The target was a DUF1697 domain-containing protein from Reichenbachiella, possibly a single domain of a longer chain.

Target sequence: MKKYVALLRGINVSGQKKIKMAELKAALEAAGLQAVQTYIQSGNVVFESEQSAAACSTCIEQVIREQWAYEVPTLVVEQERLPGIISDNPYVERGEETRKLYFCFLYEQPSSDRIQVLADADLKGDEYVLRGDVLYLCYHQGAGKTKMDNKFVESKLQVSATSRNWNTTCKLSEM

The site comprised Pro83, Ile86, Ser87, Val92, Glu93, Thr98, Trp166, Asn167, Cys170, Lys171, Ser173 and Glu174 in helices, plus Gly95, Glu96 and Glu97 in a loop. The binder was a nanobody, numbered here sequentially rather than by an antibody scheme.

Starting nanobody: DVQLQASGGGSVQAGGSLRLSCVASQNISDFNEMGWYRQVPGSQRERVALIFYKFAFAAGSVEGRFTISRDNAKNSIYLQMNNLKPEDSAVYYCRAAGDSQYWGQGTQVTVSS

Co-folded model of the target and the binder:
Amino acid sequence: MKKYVALLRGINVSGQKKIKMAELKAALEAAGLQAVQTYIQSGNVVFESEQSAAACSTCIEQVIREQWAYEVPTLVVEQERLPGIISDNPYVERGEETRKLYFCFLYEQPSSDRIQVLADADLKGDEYVLRGDVLYLCYHQGAGKTKMDNKFVESKLQVSATSRNWNTTCKLSEM
Amino acid sequence: DVQLQASGGGSVQAGGSLRLSCVASQNISDFNEMGWYRQVPGSQRERVALIFYKFAFAAGSVEGRFTISRDNAKNSIYLQMNNLKPEDSAVYYCRAAGDSQYWGQGTQVTVSS
């Protein structure tokens, strides 16, 4: 039995892909995920399962497709990875305000060529550090004004990605 | 409104230790973020330690020497400062943040060579 975090991409945004968290919890429990907890409307789920992360991701995407007819890319990671990821954040040690800090979780490792494409992009003063499959993002201009949003990262790296802010990531690590 | 009272400063010789305390007027478990900052006259405040949930961080300049901790039962956060250096001399302020942020009045730390 492993404890996982699921990050749903793009639900309850600007009136799109509306899913009530209580209904999502019930549907996931009915599909066999155990100890299901949701956090805020952006689609953060903590749960337990005997299955692999990949199998859990497929299960969650299928449940959502069946009940809401939405296609919602879903990343599932072991919860135990989060404390190390959080503690390894280089911007917190530099003294940056936590409200500027985001974690961008990549669905797979990008190629070295694509990593260089991102490195060459003009980020208008925003910063990142790539460590493994996580981009540590620092938005000096604020998340609402950043050029380096999720779609920009995906287009440069040619992999799927899901981002969460500092506060949400820390909360998910302790649920 | 929240009040933060910082204390524990003083004078110490280089290599010495001090423990700063910050007592809040309300339950500190209501704050997601708490920290210690320091300021030398003419400079901006710099963060030296942060605690966010169970995660504690120290600035690179004090890494291995300063440790932040919290005690929810005493409504307090602490800064243990070891192996103090003259460049650590400053006024130290505690901060608590949630929906709003609050600052303590500060406590002077002076490290003589």

Nothing was measured: all structures and outcomes came from computation. Every swap was made in the nanobody, and each variant was built from and compared with the running best, initially the starting design.

## Variant 1: positions 53, 55 and 57

This CDR2 variant had lysine in place of Tyr53 and leucine in place of both Phe55 and Phe57. On the target, Tyr53 had touched Cys170, Lys171 and Glu174; Phe55 had touched Pro83, Ile86 and Cys170; and Phe57 had touched Ile86, Ser87, Val92 and Trp166.

Predicted affinity decreased sharply, and no reliable binding pose emerged. Leucine is hydrophobic but smaller than phenylalanine, and may have covered this largely nonpolar patch poorly.

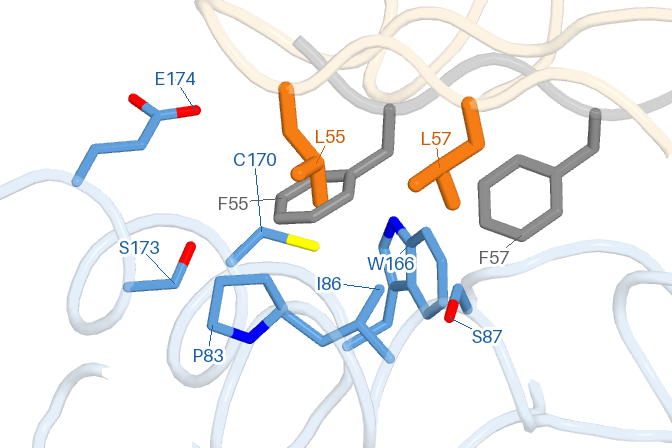
Leucines at 55 and 57 near the target's Pro83, Ile86 and Trp166, with old side chains gray, new ones orange and target residues blue. These views use one predicted model apiece and draw its polar contacts as dashes; the text goes by what most predictions agree on, which may be fewer bonds.

## Variant 2: positions 33, 57 and 58

The swaps were proline in place of Glu33, leucine in place of Phe57 and tyrosine in place of Ala58. Glu33, in CDR1, had hydrogen-bonded to the target's Thr98, Phe57 had lain against its Ile86 and Trp166, and Ala58 had grazed its Glu93.

The calculation strongly disfavored the variant and could not place it with confidence. Proline cannot make glutamate's side-chain hydrogen bond, and losing the ring at 57 may have added to the cost.

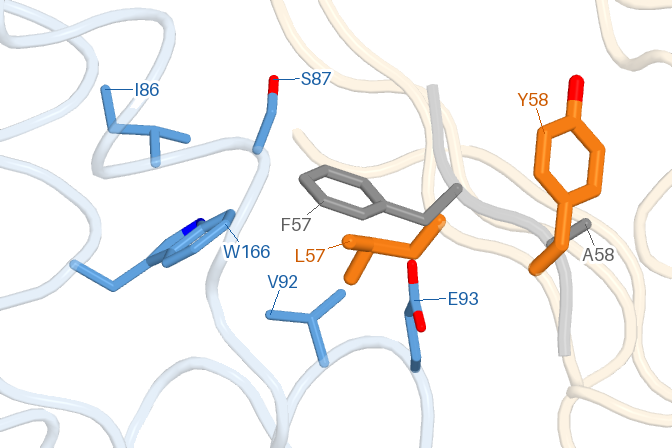
Leu57 and Tyr58 laid onto the earlier pose, with the target's Ile86, Val92, Glu93 and Trp166.

## Variant 3: positions 52, 55 and 57

Here came isoleucine in place of Phe52, glutamine in place of Phe55 and tyrosine in place of Phe57. Phe52, also in CDR2, had rested on the target's Trp166, Asn167 and Cys170, while the other rings flanked its Ile86.

The variant scored far below the running best, with an uncertain pose. Polar groups at 55 and 57 plausibly suited their nonpolar surroundings badly.

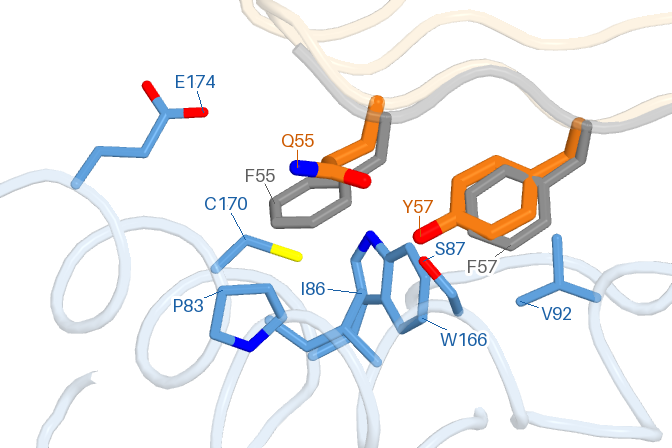
Gln55 and Tyr57 laid onto the earlier pose, near the target's Pro83, Ile86, Val92 and Trp166.

## Variant 4: positions 34, 52 and 53

This variant had leucine in place of Met34, tyrosine in place of Phe52 and leucine in place of Tyr53. Met34, in CDR1, had no steady target contact; the rings had covered the target's Trp166, Asn167, Cys170, Lys171 and Glu174.

Predicted affinity increased, making this the running best. Tyr52 still lay on the target's Trp166 and Cys170 and now hydrogen-bonded to its Asn167. Leu53 kept the target's Cys170 and Lys171, and Leu34 made no steady contact. Adding a hydrogen bond while retaining the ring probably helped, though no swap was tested alone.

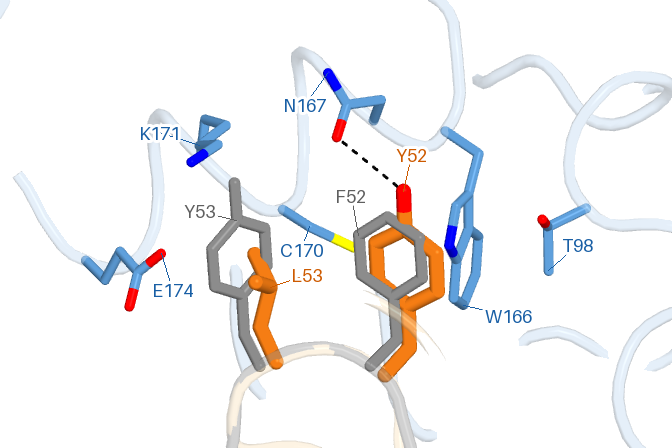
Tyr52 and Leu53 with the target's Trp166, Asn167, Cys170 and Lys171.

## Variant 5: positions 52, 55 and 57

Next came tryptophan in place of Tyr52 and histidine in place of both Phe55 and Phe57. Tyr52 had bonded to the target's Asn167, and the phenylalanines had covered the patch around its Ile86.

These swaps were expected to reduce affinity greatly, and no dependable pose was found. Aromaticity alone seemed insufficient: histidine is smaller and more polar than phenylalanine, and tryptophan is bulkier than tyrosine and lacks its hydroxyl.

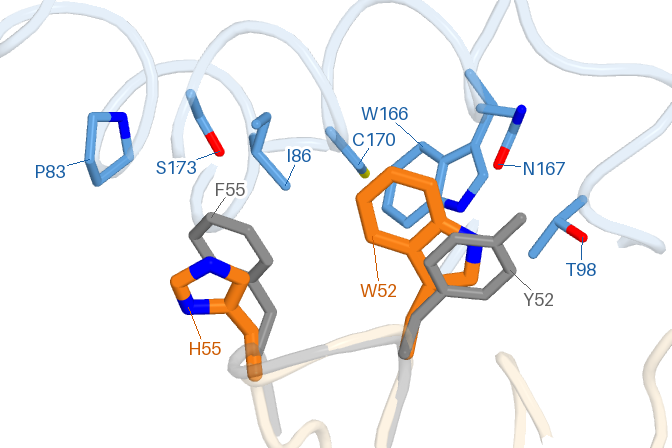
Trp52 and His55 laid onto the earlier pose, near the target's Pro83, Ile86, Trp166 and Asn167.

## Variant 6: positions 53, 55 and 58

The variant carried methionine in place of both Leu53 and Phe55, and isoleucine in place of Ala58. On the target, Leu53 had touched Cys170 and Lys171, Phe55 had touched Pro83, Ile86 and Cys170, and Ala58 had brushed Glu93.

The modelled interaction got much weaker. Met53 added contact with the target's Glu174 and Ile58 stayed peripheral, but Met55 lost the target's Cys170. A flexible chain probably bridged this surface less well than a flat ring.

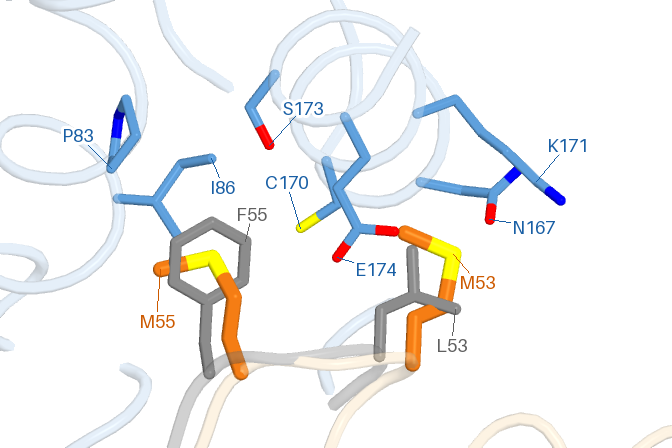
Methionines at 53 and 55 with the target's Pro83, Ile86, Cys170, Lys171 and Glu174.

## Variant 7: positions 30 and 100

The swaps were glutamine in place of Asp30, in CDR1, and aspartate in place of Ser100, in CDR3. Neither old residue had touched the target steadily.

The calculation favored this variant, which became the running best. The new residues made no steady contact either, so their contacts did not explain the gain.

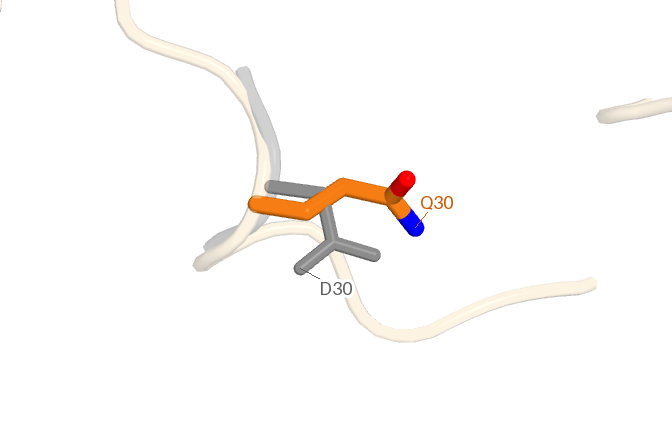
Glutamine in place of Asp30, with no target residue near enough to draw.

## Variant 8: positions 53, 54 and 57

This variant had tyrosine in place of Leu53, arginine in place of Lys54 and tyrosine in place of Phe57. In the running best, Leu53 had met the target's Cys170, Lys171 and Glu174, Lys54 had skimmed its Pro83, Ser173 and Glu174, and Phe57 had adjoined its Val92 and Trp166.

Predicted affinity decreased steeply, and the pose became unreliable. Since the starting design had accommodated Tyr53, the hydroxyl at 57 or the arginine was the likelier cause.

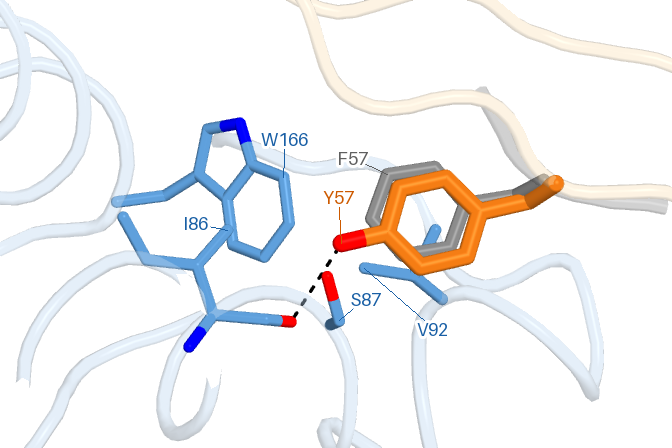
Tyr57 with the target's Ile86, Ser87, Val92 and Trp166.

## Variant 9: positions 52, 54 and 55

Here the nanobody received histidine in place of Tyr52, arginine in place of Lys54 and isoleucine in place of Phe55. On the target, Tyr52 had contacted Thr98, Trp166, Asn167 and Cys170, Lys54 had lightly met Glu174, and Phe55 had rested on Pro83, Ile86 and Cys170.

It scored far below the running best and yielded no trustworthy pose. Histidine may have been too short to reproduce tyrosine's hydrogen bond, and isoleucine too compact to replace a ring.

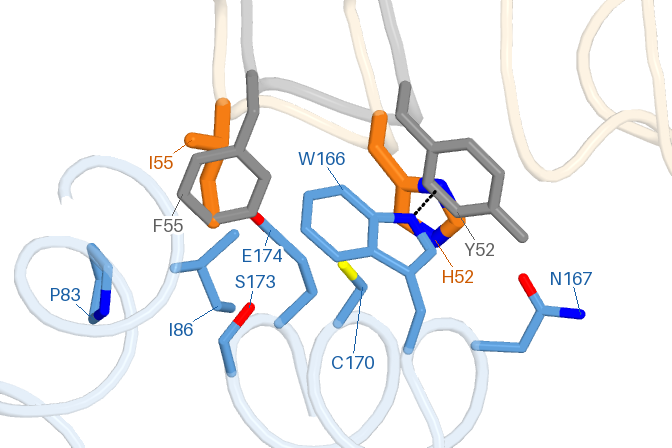
His52 and Ile55 near the target's Pro83, Ile86, Trp166, Asn167 and Cys170.

## Variant 10: positions 53, 57 and 58

The swaps were valine in place of Leu53, leucine in place of Phe57 and lysine in place of Ala58. Leu53 had reached the target's Cys170, Lys171 and Glu174, Phe57 its Ile86, Ser87, Val92 and Trp166, and Ala58 only the edge of its Glu93.

The variant was heavily disfavored by the calculation, which left its placement uncertain. Shrinking two hydrophobic side chains probably cost more than a positive charge near the target's Glu93 could repay.

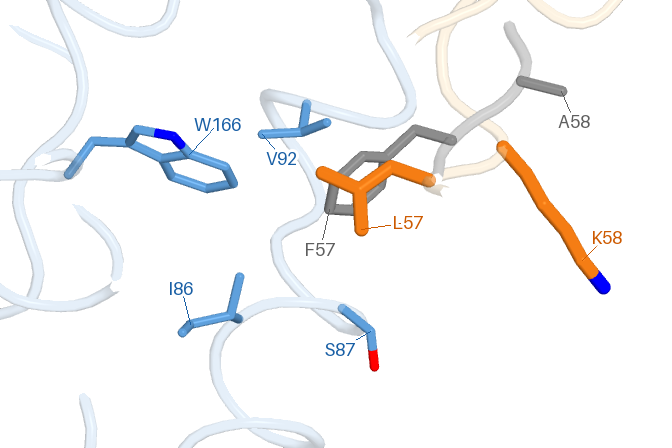
Leu57 and Lys58 with the target's Ile86, Ser87, Val92 and Trp166.

## Variant 11: positions 57, 58 and 59

This one had leucine in place of Phe57, glutamate in place of Ala58 and aspartate in place of Ala59. Phe57 had nestled among the target's Ile86, Val92 and Trp166, and both alanines had grazed its Glu93.

A large decrease in affinity was predicted, without a credible pose. The new acids may have repelled the target's Glu93, although every variant with Leu57 had fared poorly without them.

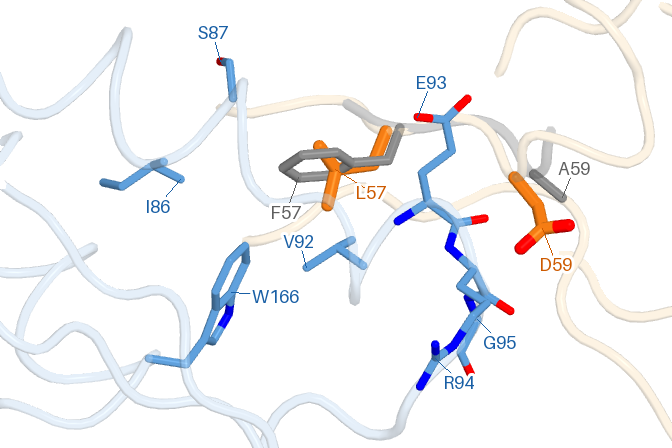
Leu57 and Asp59 laid onto the earlier pose, near the target's Ile86, Val92, Glu93 and Trp166.

## Variant 12: positions 32 and 53

The variant had glutamate in place of Asn32 and lysine in place of Leu53. Asn32, in CDR1, had brushed the target's Asn167 and Lys171, and Leu53 had lain across its Cys170, Lys171 and Glu174.

The modelled interaction became far weaker. Glu32 made no steady contact, while Lys53 traded leucine's packing for a salt bridge with the target's Glu174. An exposed ion pair competes with water and may have been worth less than the packing.

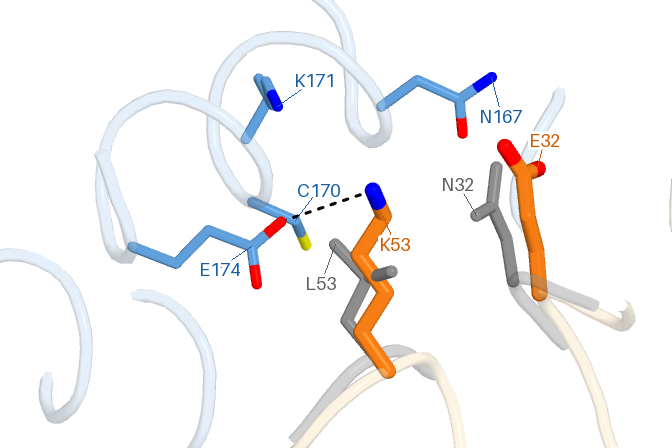
Glu32 and Lys53 with the target's Asn167, Cys170, Lys171 and Glu174.

## Variant 13: positions 32, 53 and 54

The swaps were glutamine in place of Asn32, lysine in place of Leu53 and arginine in place of Lys54. Leu53 had sat on the target's Cys170, Lys171 and Glu174, while Asn32 and Lys54 had only skimmed the same helical stretch.

Predicted affinity decreased greatly. Gln32 grazed the target's Asn167, Lys53 again paired with its Glu174, and Arg54 hydrogen-bonded to the backbone of its Ser173. The shared lysine suggested that polar contacts could not replace hydrophobic cover at 53.

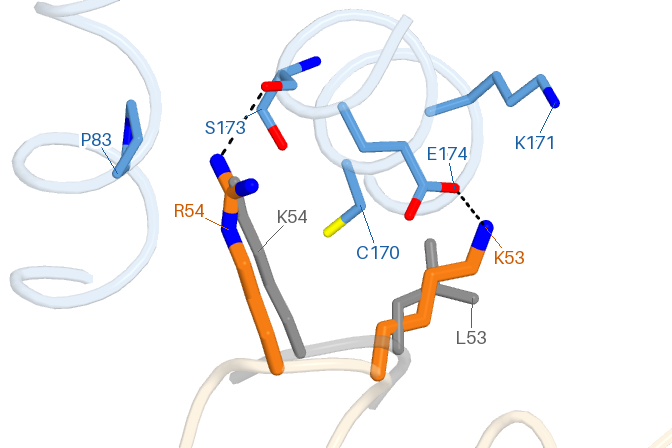
Lys53 and Arg54 with the target's Cys170, Lys171, Ser173 and Glu174.

## Variant 14: positions 32, 56 and 101

This variant had aspartate in place of Asn32, isoleucine in place of Ala56 and aspartate in place of Gln101. Asn32 had lightly touched the target's Asn167 and Lys171; Ala56 in CDR2 and Gln101 in CDR3 had no steady contacts.

The swaps were expected to enhance affinity, and the variant became the running best. Asp32 formed a salt bridge with the target's Lys171, while Ile56 and Asp101 made no steady contact. The target's Glu97 gained a hydrogen bond from the nanobody's Tyr37 and a salt bridge with its Arg95, but also came near its like-charged Glu33.

The gain plausibly came from adding polar contacts while sparing the hydrophobic ones. Aspartate may have positioned its charge better than the longer glutamate had, though neither was tested alone.

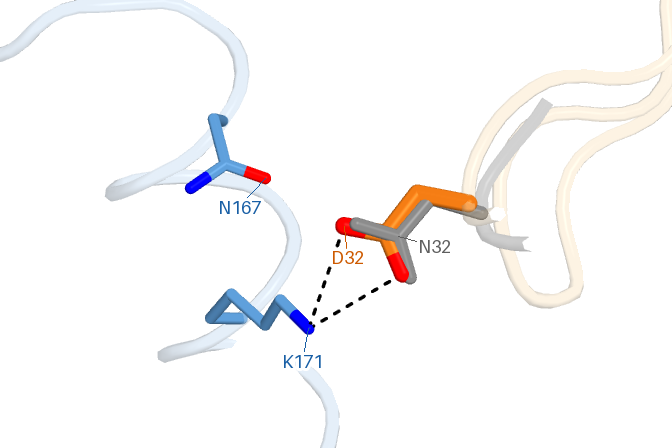
Asp32 with the target's Asn167 and Lys171.

## Variant 15: positions 52, 54 and 55

Next came leucine in place of Tyr52, arginine in place of Lys54 and isoleucine in place of Phe55. The rings had met the target's Cys170 and its neighbors, and Lys54 had lain against its Glu174, with a backbone hydrogen bond.

The variant scored well below the running best, a large loss with no reliable pose. Branched side chains probably could not reproduce the rings' broad contact, and leucine offered no hydroxyl for the target's Asn167.

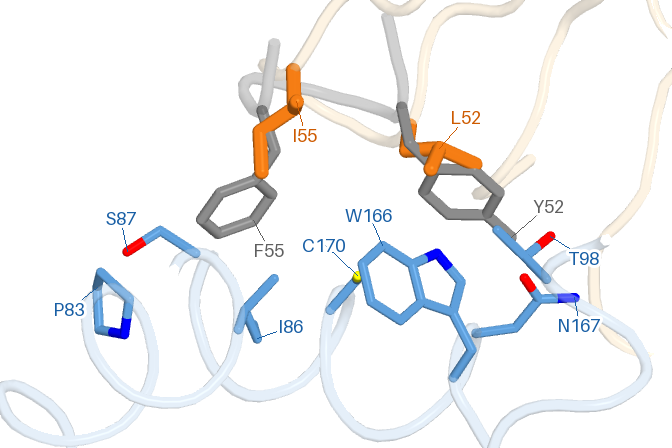
Leu52 and Ile55 near the target's Pro83, Ile86, Trp166, Asn167 and Cys170.

## Variant 16: positions 52 and 55

The swaps were valine in place of Tyr52 and tyrosine in place of Phe55. Tyr52 had covered the target's Trp166 and bonded to its Asn167, and Phe55 had touched its Pro83, Ile86 and Cys170.

The calculation strongly disfavored the pair and settled on no convincing pose. Valine probably left a gap, and the hydroxyl at 55 may have lacked room or a partner.

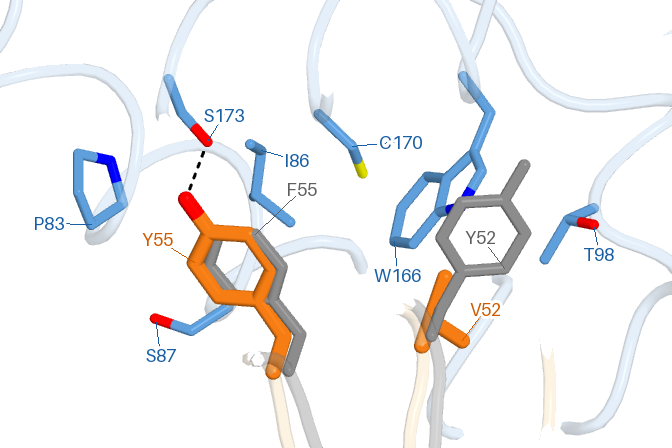
Val52 and Tyr55 with the target's Pro83, Ile86, Trp166 and Cys170.

## Variant 17: positions 58 and 97

This variant had tyrosine in place of Ala58 and methionine in place of the nanobody's Ala97, in CDR3. The former alanine had brushed the target's Glu93; the latter had no steady contact.

Predicted affinity was essentially unchanged, and the running best was kept. Tyr58 still only grazed the target, Met97 made no steady contact, and the nanobody's Tyr37 lost its bond to the target's Glu97. Position 58 apparently tolerated bulk, which pointed to the other swaps as the trouble in variant 2.

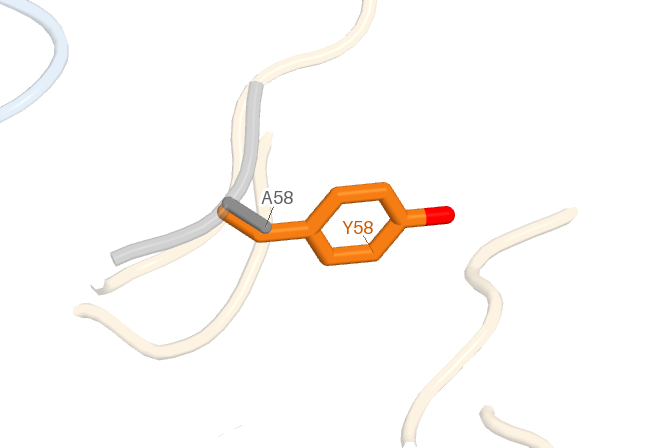
Tyrosine in place of Ala58, with no target residue near enough to draw.

## Variant 18: positions 50, 52 and 55

The CDR2 swaps were asparagine in place of Leu50, phenylalanine in place of Tyr52 and tyrosine in place of Phe55. Leu50 had skimmed the target's Val92 and Thr98, Tyr52 had bonded to its Asn167, and Phe55 had adjoined its Pro83 and Ile86.

The modelled interaction got much weaker, and the pose was uncertain. Phe52 could not supply the hydroxyl's hydrogen bond, but the starting design had accommodated it, so the added polarity at 50 or 55 was more suspect.

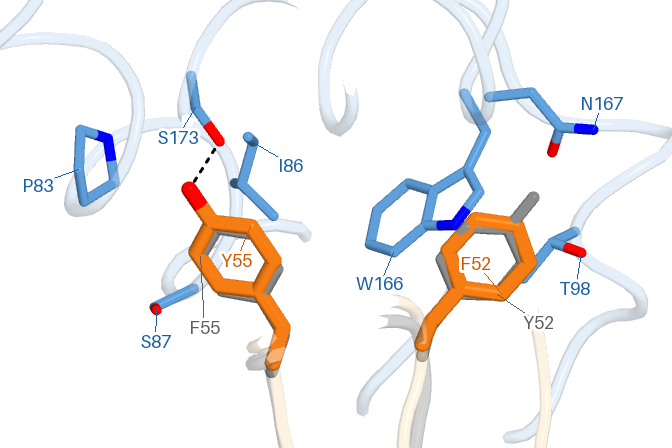
Phe52 and Tyr55 near the target's Pro83, Ile86, Trp166 and Asn167.

## What the predictions favored

The overall best was variant 14, which also carried the swaps of variants 4 and 7. It scored far above the start, with a confidently predicted interface.

Its sequence: DVQLQASGGGSVQAGGSLRLSCVASQNISQFDELGWYRQVPGSQRERVALIYLKFIFAAGSVEGRFTISRDNAKNSIYLQMNNLKPEDSAVYYCRAAGDDDYWGQGTQVTVSS

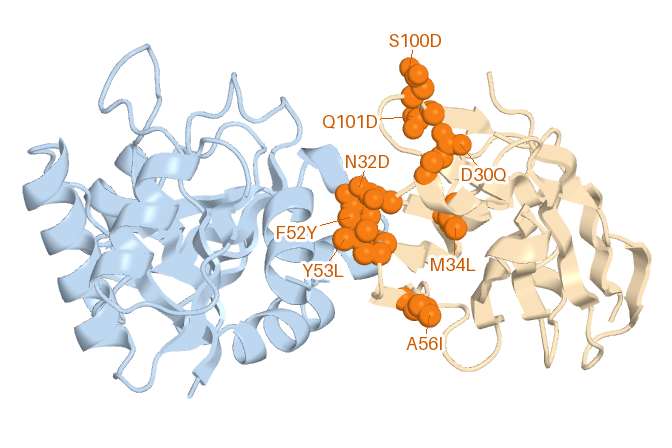
The whole final complex, target pale blue and nanobody pale orange, with side chains that differ from the start as orange spheres.

The predictions favored a hydrophobic CDR2 core. Phe55 covered the target's Pro83, Ile86 and Cys170, and Phe57 its Ile86, Ser87, Val92 and Trp166. Every variant replacing either scored far lower, although other swaps always came along. Position 52 suited tyrosine, with its ring on the target's Trp166 and Cys170 and a hydrogen bond to its Asn167. Position 53 suited a sizable uncharged side chain such as leucine.

Around that core, the calculation favored polar partners. The nanobody's Asp32 paired with the target's Lys171, Glu33 with its Thr98, and Tyr37 and Arg95 with its Glu97. Framework Arg47 bonded to the backbone of the target's Val92 and Glu96, and the backbone of Lys54 to its Glu174.

The changes to avoid, by these predictions, were smaller or more polar side chains at 55 and 57, loss of the six-membered ring at 52, and lysine at 53, where a salt bridge came at the expense of packing.